The target is the chaperone protein ClpB, from Eubacteriales.

Target sequence: MLKTSFRPEFLNRLDEIVFYRPLTKADLIKIIDLLIADLEKRLANRQLKVTVTDKAKEYIVETGSDPVYGARPLKRYIQSKVETLLARRIIADDAEPGSTLVIDKNEDGLFVR

Starting binder sequence: PSLREIAREFFGEEEEEEGEEAVEAFESGKDAPIAWVDKQAEKPYPSLAFNFVLEVLDLEANQ

Predicted starting complex, target first:
């Protein structure tokens, strides 16, 4: 059963599961997409959306993953880095209802566009 | 619910100092809430700060 999709309930057990094969970069990007979608669900009731650029996803893979443990650190990285950036933006001003918060990468790292 | 009630829910009575710091930061406004968030990002449970901010956002939207 090597179908391509990771189900949402997989995210709840990600830190408890050891994968049977090394994860590719494409696999890690899909896991980031699922983690961001889950984060966006927490924001949906507040009419906010989240988008992550391709450059930012690549940076998160390179910075927030480990060749041995792959996907386990990504959830923690997103909690400590991405959620903090979003919180700062919401406080600073006013993610207006209906707006999209864009996580991008510049020479200093991740930022909210 | 009030800001103090939200802080009590998040930090409880056993973490009263932590809850008061959050209340003081968000009542002060300006850069204080952002500094508070940045401080929480270094602690073991950074999602707590994010969830707290979302509850404060809900409080402001309903006022």
């Amino acid at each position: 059963m090597l179908k391509t999709s990771f189900r949402p309930e997989f995210l709840n057990r990600l830190d408890e599961i050891v994968f049977y094969r090394p994860l590719t970069k494409a696999d890690l990007i899909k896991i980031i997409d699922l983690l961001i979608a889950d984060l966006e669900k927490r924001l949906a009731n507040r009419q906010l959306k989240v988008t992550v650029t391709d450059k930012a996803k690549e940076y998160i893979v390179e910075t927030g993953s480990d060749p041995v443990y792959g996907a386990r650190p990504l959830k923690r990285y997103i909690q400590s880095k991405v959620e903090t950036l979003l919180a700062r933006r919401i406080i600073a001003d006013d993610a207006e209802p209906g707006s999209t918060l864009v996580i991008d990468k510049n020479e200093d790292g991740l930022f909210v566009r | 619910p009030s800001l103090r009630e939200i802080a009590r829910e998040f930090f409880g009575e056993e973490e009263e100092e932590e809850g008061e710091e959050a209340v003081e930061a968000f009542e002060s406004g300006k850069d204080a809430p952002i500094a508070w968030v940045d401080k929480q990002a270094e602690k073991p449970y950074p999602s707590l700060a994010f969830n707290f901010v979302l509850e404060v956002l809900d409080l402001e939207a309903n006022q």

All structures and binding outcomes here are computed predictions, not laboratory measurements.

Q: The first step makes N62L in the starting binder, our parent sequence until something beats it. Binder Asn62, in helix 4, has no lasting contact with the target. Which is predicted to bind more strongly, variant or parent?

A: Neither; they look equivalent. Leu62 makes no lasting contact either, which probably explains the tie. The edit is not kept.

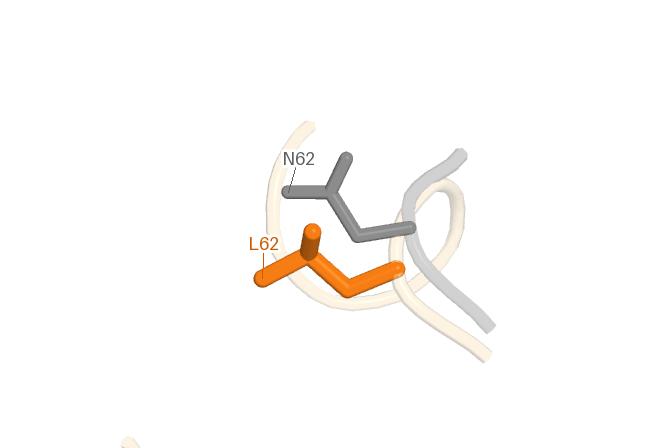
N62L, with no target residue near enough to draw; close-ups show the old side chain in gray, the new in orange and target residues in blue. In every panel, a dashed line is a polar contact in that particular model; the discussion ignores those that don't recur across predictions.

Q: Binder Asp38 and Asp58 form salt bridges with target Arg88 and Arg46 respectively, Asn51 hydrogen-bonds to target Arg42, and Val53 rests against target Ala87, Ile90 and Ile91. Would D38L+N51Q+V53A+D58S strengthen the grip?

A: No, the predicted grip is far weaker, and the binder cannot be placed reliably. Removing negative charges that face arginines is a plausible cause, but no single edit can be blamed.

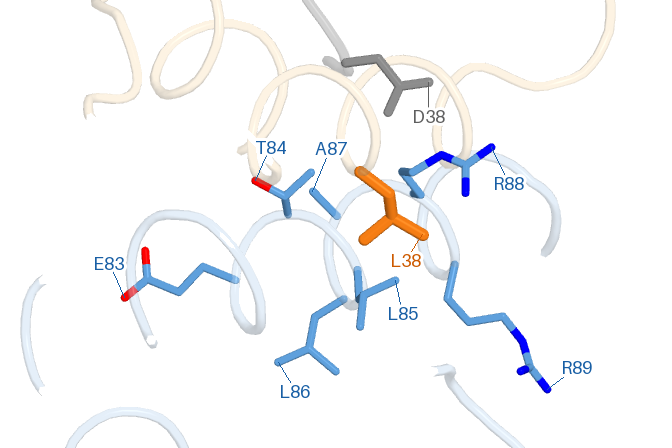
D38L, overlaid on the parent's pose, near target Thr84, Ala87 and Arg88.

Q: Binder Phe50, in helix 4, sits among target Leu39, Arg42, Leu43, Glu83 and Ala87. Is the binder worse after F50I?

A: Yes, it is predicted to bind far worse, with no dependable pose. Isoleucine is hydrophobic too, but it branches at the beta carbon, next to the backbone, which may fit this site or the helix poorly.

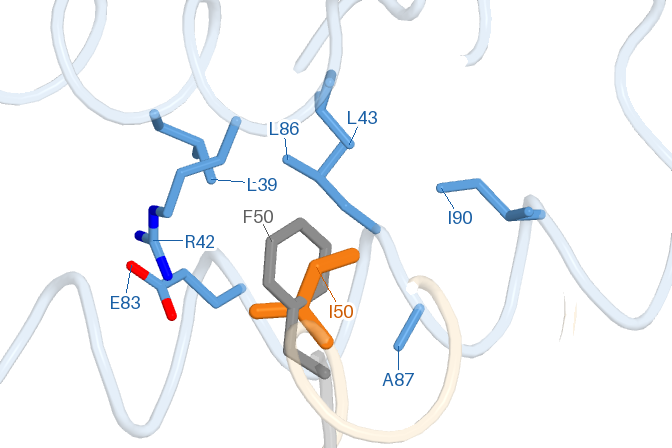
F50I among target Leu39, Arg42, Leu43, Glu83 and Ala87.

Q: Binder Phe26 touches target Ile91, Asp38 pairs with target Arg88, Ala41 meets target Thr84, and Val53 contacts target Ala87, Ile90 and Ile91. What is the verdict on F26M+D38L+A41M+V53I?

A: Strongly detrimental to predicted binding, and the complex becomes uncertain. The lost salt bridge or crowding at Thr84 could contribute, though this step cannot separate them.

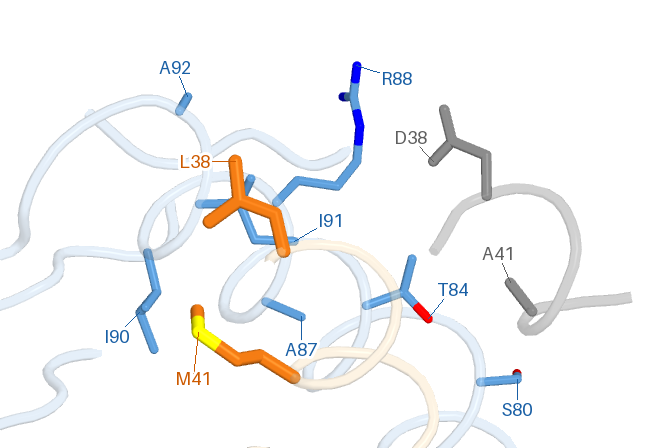
A41M and D38L, overlaid on the parent's pose, near target Thr84 and Arg88.

Q: Binder Ala41, in helix 3, lies against target Thr84. True or false: A41H would favor binding.

A: False; it is predicted to disfavor binding greatly, leaving no trustworthy pose. The helix probably passes too close to Thr84 to accommodate a ring in place of a methyl group.

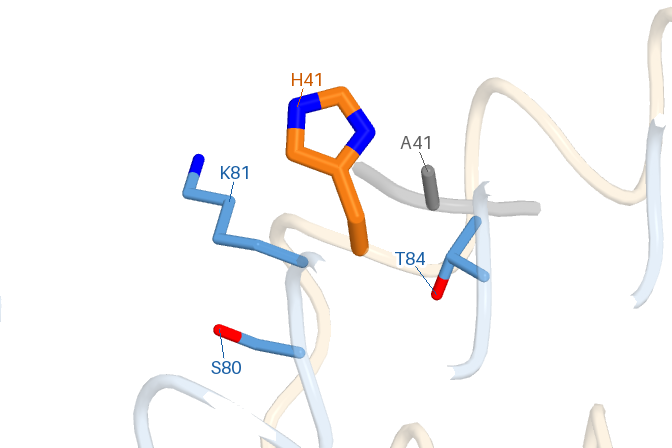
A41H beside target Ser80, Lys81 and Thr84.

Q: Binder Val37 touches target Ala87 and Ile91, and Pro46 touches target Gln79 and Ser80. Binder Leu54 and Leu57 both lean on target Arg46, and reach target Leu43 and Ile90 respectively. Would I regret ordering V37M+P46T+L54Y+L57Y?

A: Probably; predicted binding is much worse and the placement is unresolved. The tyrosines may be too bulky for the space around Arg46, but the other edits could matter as much.

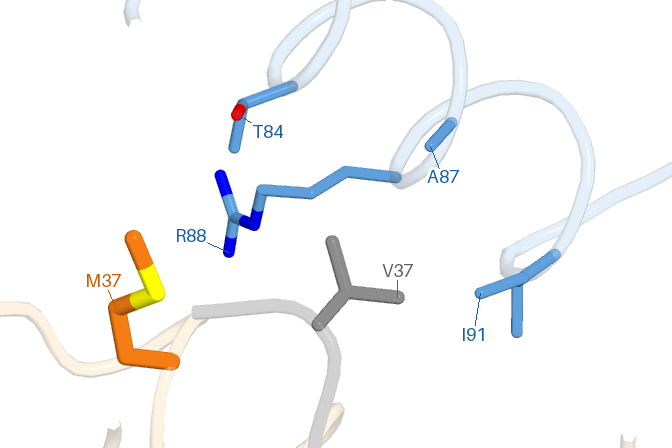
V37M, overlaid on the parent's pose, facing target Ala87, Arg88 and Ile91.

Q: Binder Glu55, in helix 4, forms a salt bridge with target Arg46. Which binds more strongly, E55F or the parent sequence?

A: The parent is predicted to be stronger. Phe55 only grazes Arg46, and binder Val53 loses contact with target Ala87. Such a glancing touch apparently cannot replace the charge pair.

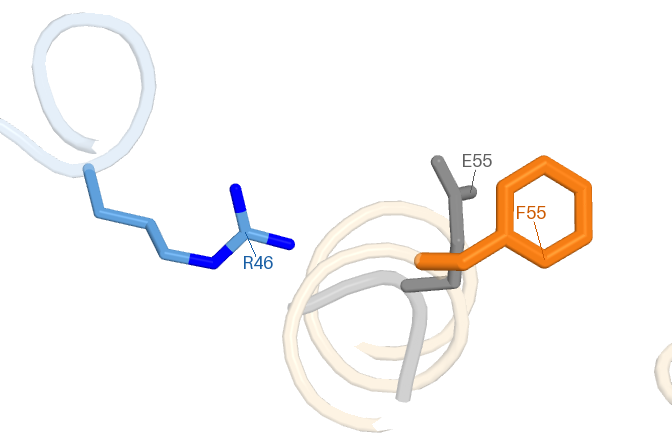
E55F next to target Arg46.

Q: Binder Pro33 contacts target Ile91, Ala41 contacts target Thr84, and Ser47 hydrogen-bonds to target Glu83. Binder Leu54 lies against target Leu43 and Arg46, with its backbone hydrogen-bonded to the latter. Would P33L+A41V+S47N+L54F tighten the grip?

A: No, the modelled grip weakens sharply, with no settled arrangement. Every edit enlarges a contacting side chain, so together they may hold the surfaces apart.

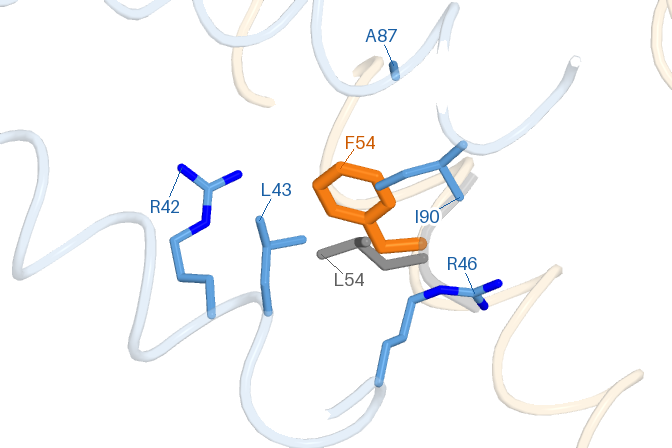
L54F near target Arg42, Leu43 and Arg46.

Q: The ring of binder Phe50 covers target Leu39, Leu43 and Ala87, between target Arg42 and Glu83. Does F50E make a worse binder?

A: Yes, far worse by prediction, and its position is uncertain. Although Arg42 offers a possible partner, glutamate would bring charge into a largely nonpolar site and might repel Glu83.

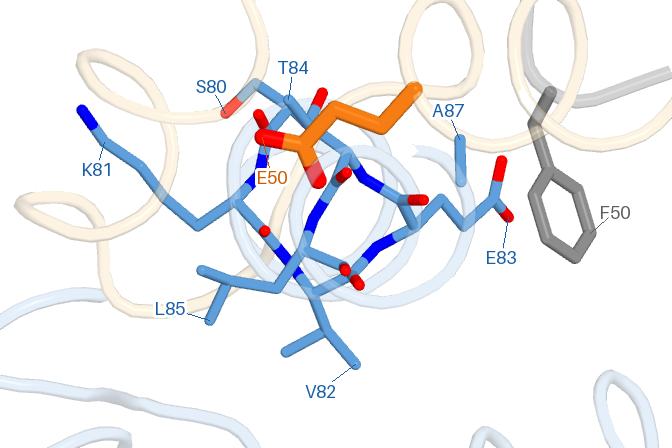
F50E, overlaid on the parent's pose, near target Glu83, Thr84 and Ala87.

Q: Binder Ile34 touches target Arg88 and Ile91, Pro46 touches target Gln79 and Ser80, Asn51 hydrogen-bonds to target Arg42, and Leu54 meets target Leu43 and Arg46. What is the verdict on I34A+P46L+N51W+L54D?

A: Very detrimental in the prediction, which finds no reliable complex. The set strips hydrophobic surface from binder positions 34 and 54 and replaces a small amide with a large ring; any of these could be responsible.

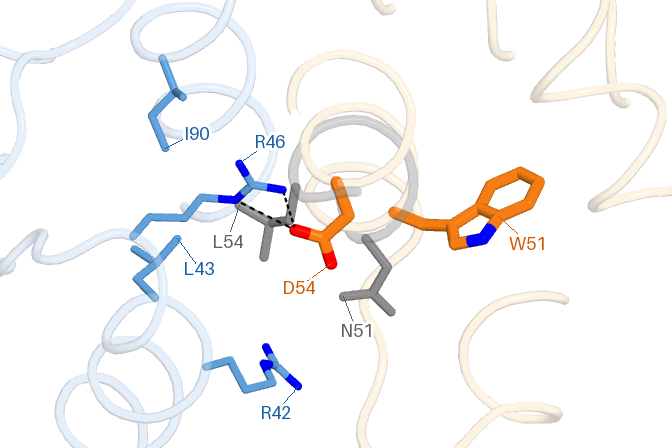
L54D and N51W near target Arg42, Leu43 and Arg46.

Q: Binder Phe26 rests on target Ile91, and Phe50 occupies the site by target Leu43 and Ala87. Binder Asp38 and Asp58 pair with target Arg88 and Arg46. True or false: F26N+D38E+F50N+D58Q would favor binding.

A: False; predicted binding falls steeply and the pose is in doubt. Trading aromatic rings for small polar amides likely sacrifices hydrophobic contact, though the aspartate edits may contribute.

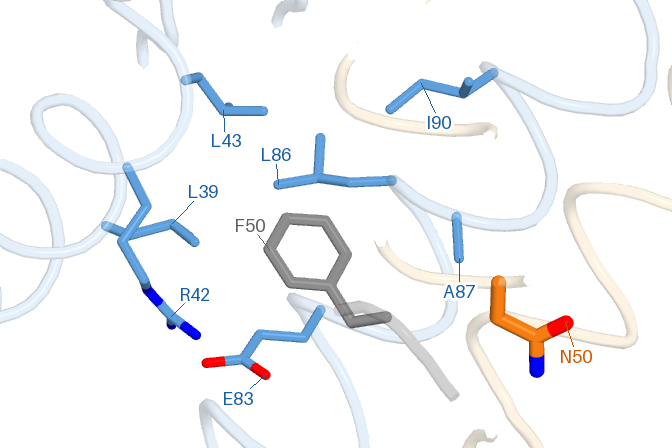
F50N, overlaid on the parent's pose, among target Leu39, Leu43, Glu83 and Ala87.

Q: Binder Val37, in helix 3, sits against target Ala87 and Ile91. Is V37I something I'd regret ordering?

A: Not really; predicted binding is about unchanged. Ile37 keeps those contacts and also reaches target Arg88. There seems to be room for the extra carbon but little reward, so Val37 stays.

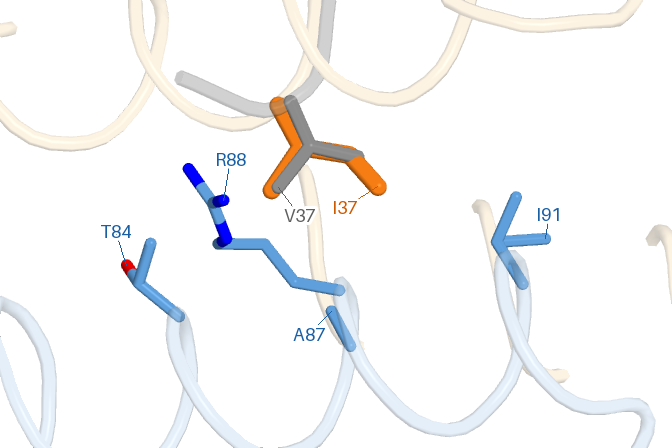
V37I facing target Ala87, Arg88 and Ile91.

Q: Binder Phe26 reaches from helix 2 to target Ile91. Rank F26N against the parent sequence: which binds more strongly?

A: The parent, by a wide predicted margin, and the variant has no convincing pose. Asparagine is a poor partner for isoleucine, and the ring may also brace the binder's own helices.

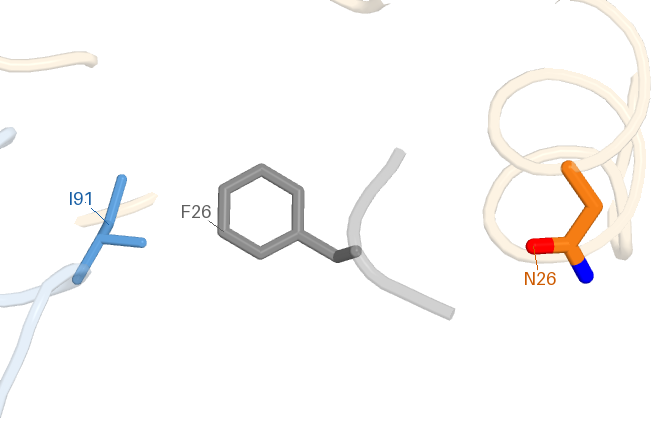
F26N, overlaid on the parent's pose, beside target Ile91.

Q: Binder Phe50 touches target Glu83 and Arg42 as well as the nonpolar residues around them. Would F50R strengthen the grip?

A: No, the predicted grip is much weaker, and no reliable placement emerges. Arginine could pair with Glu83 but might repel Arg42. With both charges faring badly, the site appears to need a nonpolar occupant.

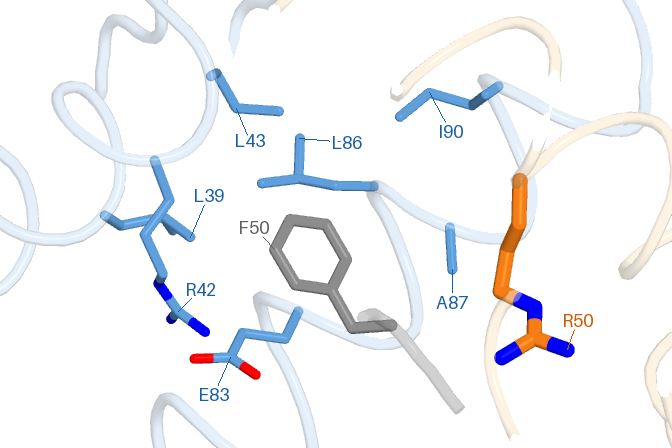
F50R among target Arg42, Leu43, Glu83 and Ala87.

Q: Binder Glu15 and Pro44 lie in loops without lasting target contact. Binder Pro33, in helix 3, touches target Ile91, and Pro46, in helix 4, touches target Gln79 and Ser80. Is the binder worse after E15G+P33A+P44E+P46A?

A: No, it is predicted to bind far better and becomes the parent sequence. Ala33 still meets Ile91, Ala46 keeps only Ser80, and Gly15 and Glu44 make no steady contact. Binder Lys30 now lies against target Ile91 and Ala92 and hydrogen-bonds to the Ala92 backbone. Removing prolines may let the helices settle more favorably, but the credit belongs to the whole set.

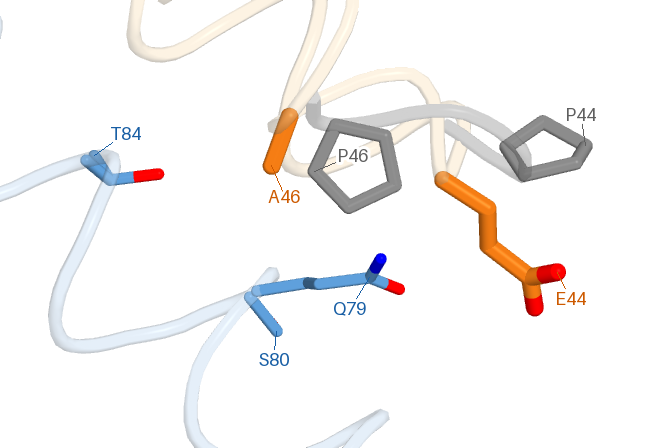
P46A and P44E, with target Gln79, Ser80 and Thr84.

Q: In the new parent sequence, Ala33 and Ala41 touch target Ile91 and Thr84, while Asp38 and Asp58 form salt bridges with target Arg88 and Arg46. What is the verdict on A33I+D38S+A41I+D58F?

A: Heavily detrimental to predicted binding, with the pose left undetermined. Added bulk at close contacts and lost charge pairs are both plausible causes.

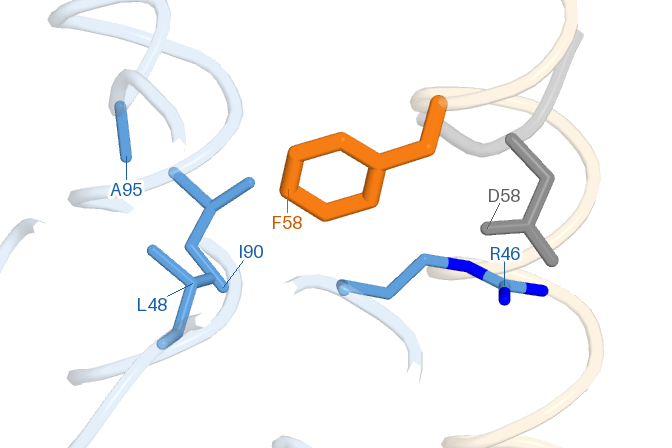
D58F near target Arg46, Leu48, Ile90 and Ala95.

Q: Binder Phe50 now contacts target Leu39, Arg42, Leu43, Glu83, Leu86 and Ala87. True or false: F50L would favor binding.

A: True, by prediction, and the edit joins the parent sequence. Leu50 touches only Glu83 and Ala87, while binder Ser47 gains a backbone hydrogen bond to Arg42. Binder Ala46, Val53 and Leu57 lose contact with target Ser80, Ala87 and Arg46 respectively. The contacts alone do not explain the gain. Perhaps leucine, nonpolar and without beta branching, lets helix 4 seat better.

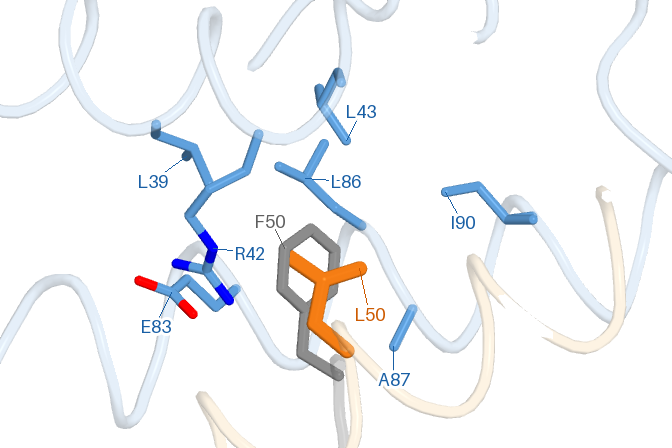
F50L among target Arg42, Leu43, Glu83 and Ala87.

Q: Binder Phe26 touches target Ile91, Ile34 touches target Arg88 and Ile91, Leu50 touches target Glu83 and Ala87, and Leu57 touches target Ile90. Would I regret ordering F26I+I34K+L50I+L57Y?

A: Probably; predicted binding drops greatly and the complex is poorly defined. Lys34 could repel Arg88, and isoleucine at binder position 50 fared badly before, but neither effect is isolated here.

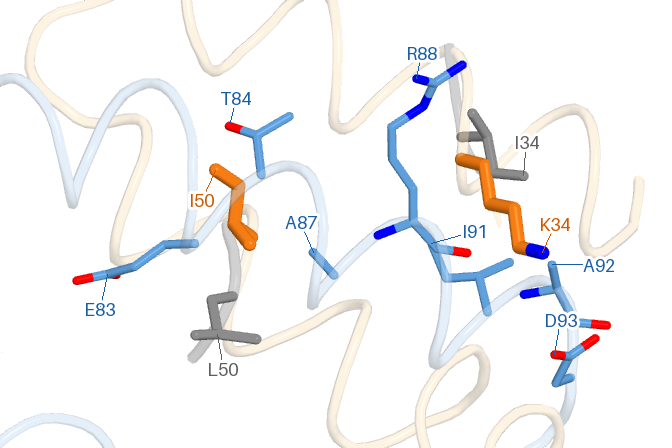
L50I and I34K, overlaid on the parent's pose, near target Glu83, Ala87, Arg88 and Ile91.

Q: Binder Leu50 rests on target Glu83 and Ala87. Which binds more strongly, L50I or the parent sequence?

A: The parent is predicted to be far stronger. Ile50 keeps those contacts and adds target Leu86, while binder Lys30 no longer rests against target Ala92. These small shifts hardly explain so large a loss. Because the residues are isomers, the position of the branch is the likely cause.

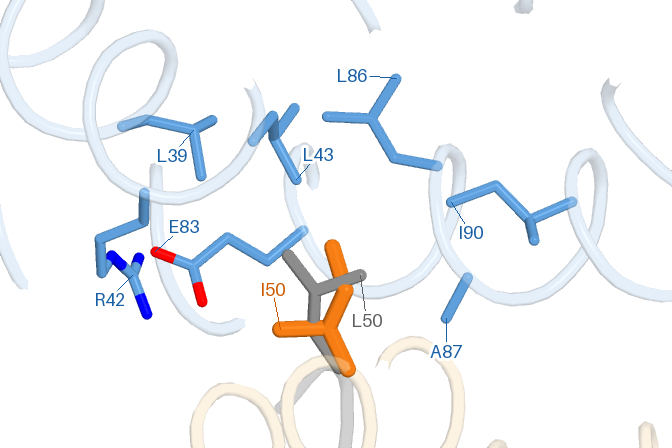
L50I among target Leu43, Glu83, Leu86 and Ala87.

The best design carries E15G+P33A+P44E+P46A+F50L. It is predicted to bind far better than the start, with a confidently modelled interface.

Final binder sequence: PSLREIAREFFGEEGEEEGEEAVEAFESGKDAAIAWVDKQAEKEYASLALNFVLEVLDLEANQ

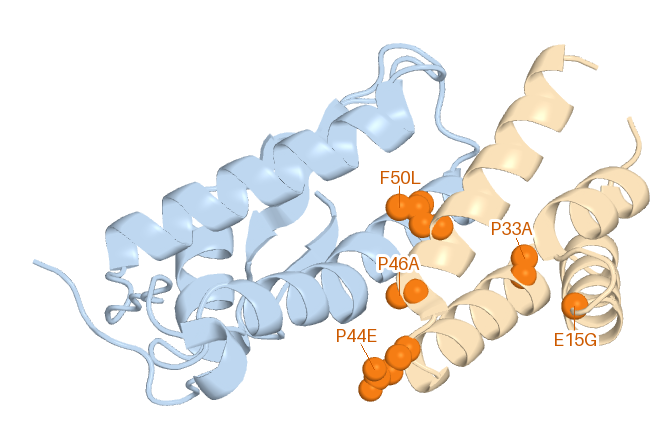
The final complex, with the target pale blue, the binder pale orange and the changed side chains as orange spheres.

The predictions favor a nonpolar face over target Ala87, Ile90 and Ile91, supplied by binder Phe26, Ala33, Ile34, Val37, Leu50, Val53 and Leu57, with Leu54 against target Leu43 and Arg46. At binder position 50 they prefer leucine, then phenylalanine. Position 37 accepts valine or isoleucine, and position 41 appears to need a small residue opposite target Thr84.

Around this face, the favored design has polar partners. Binder Asp38 pairs with target Arg88, Ser47 hydrogen-bonds to target Arg42 and Glu83, and Asn51 also bonds to Arg42. Binder Lys30 reaches the target's Ala92 backbone and forms a salt bridge with target Asp94. Acidic residues near target Arg46 seem worth keeping, although the starting salt bridges from binder Glu55 and Asp58 are absent from the final model. The proline replacements at binder positions 33, 44 and 46 are supported only as a group with E15G.

The predictions argue against isoleucine or a charge at binder position 50, asparagine at 26, histidine at 41 and phenylalanine at 55. They also disfavor the combinations that enlarge several contacting side chains or remove the aspartates facing the target's arginines.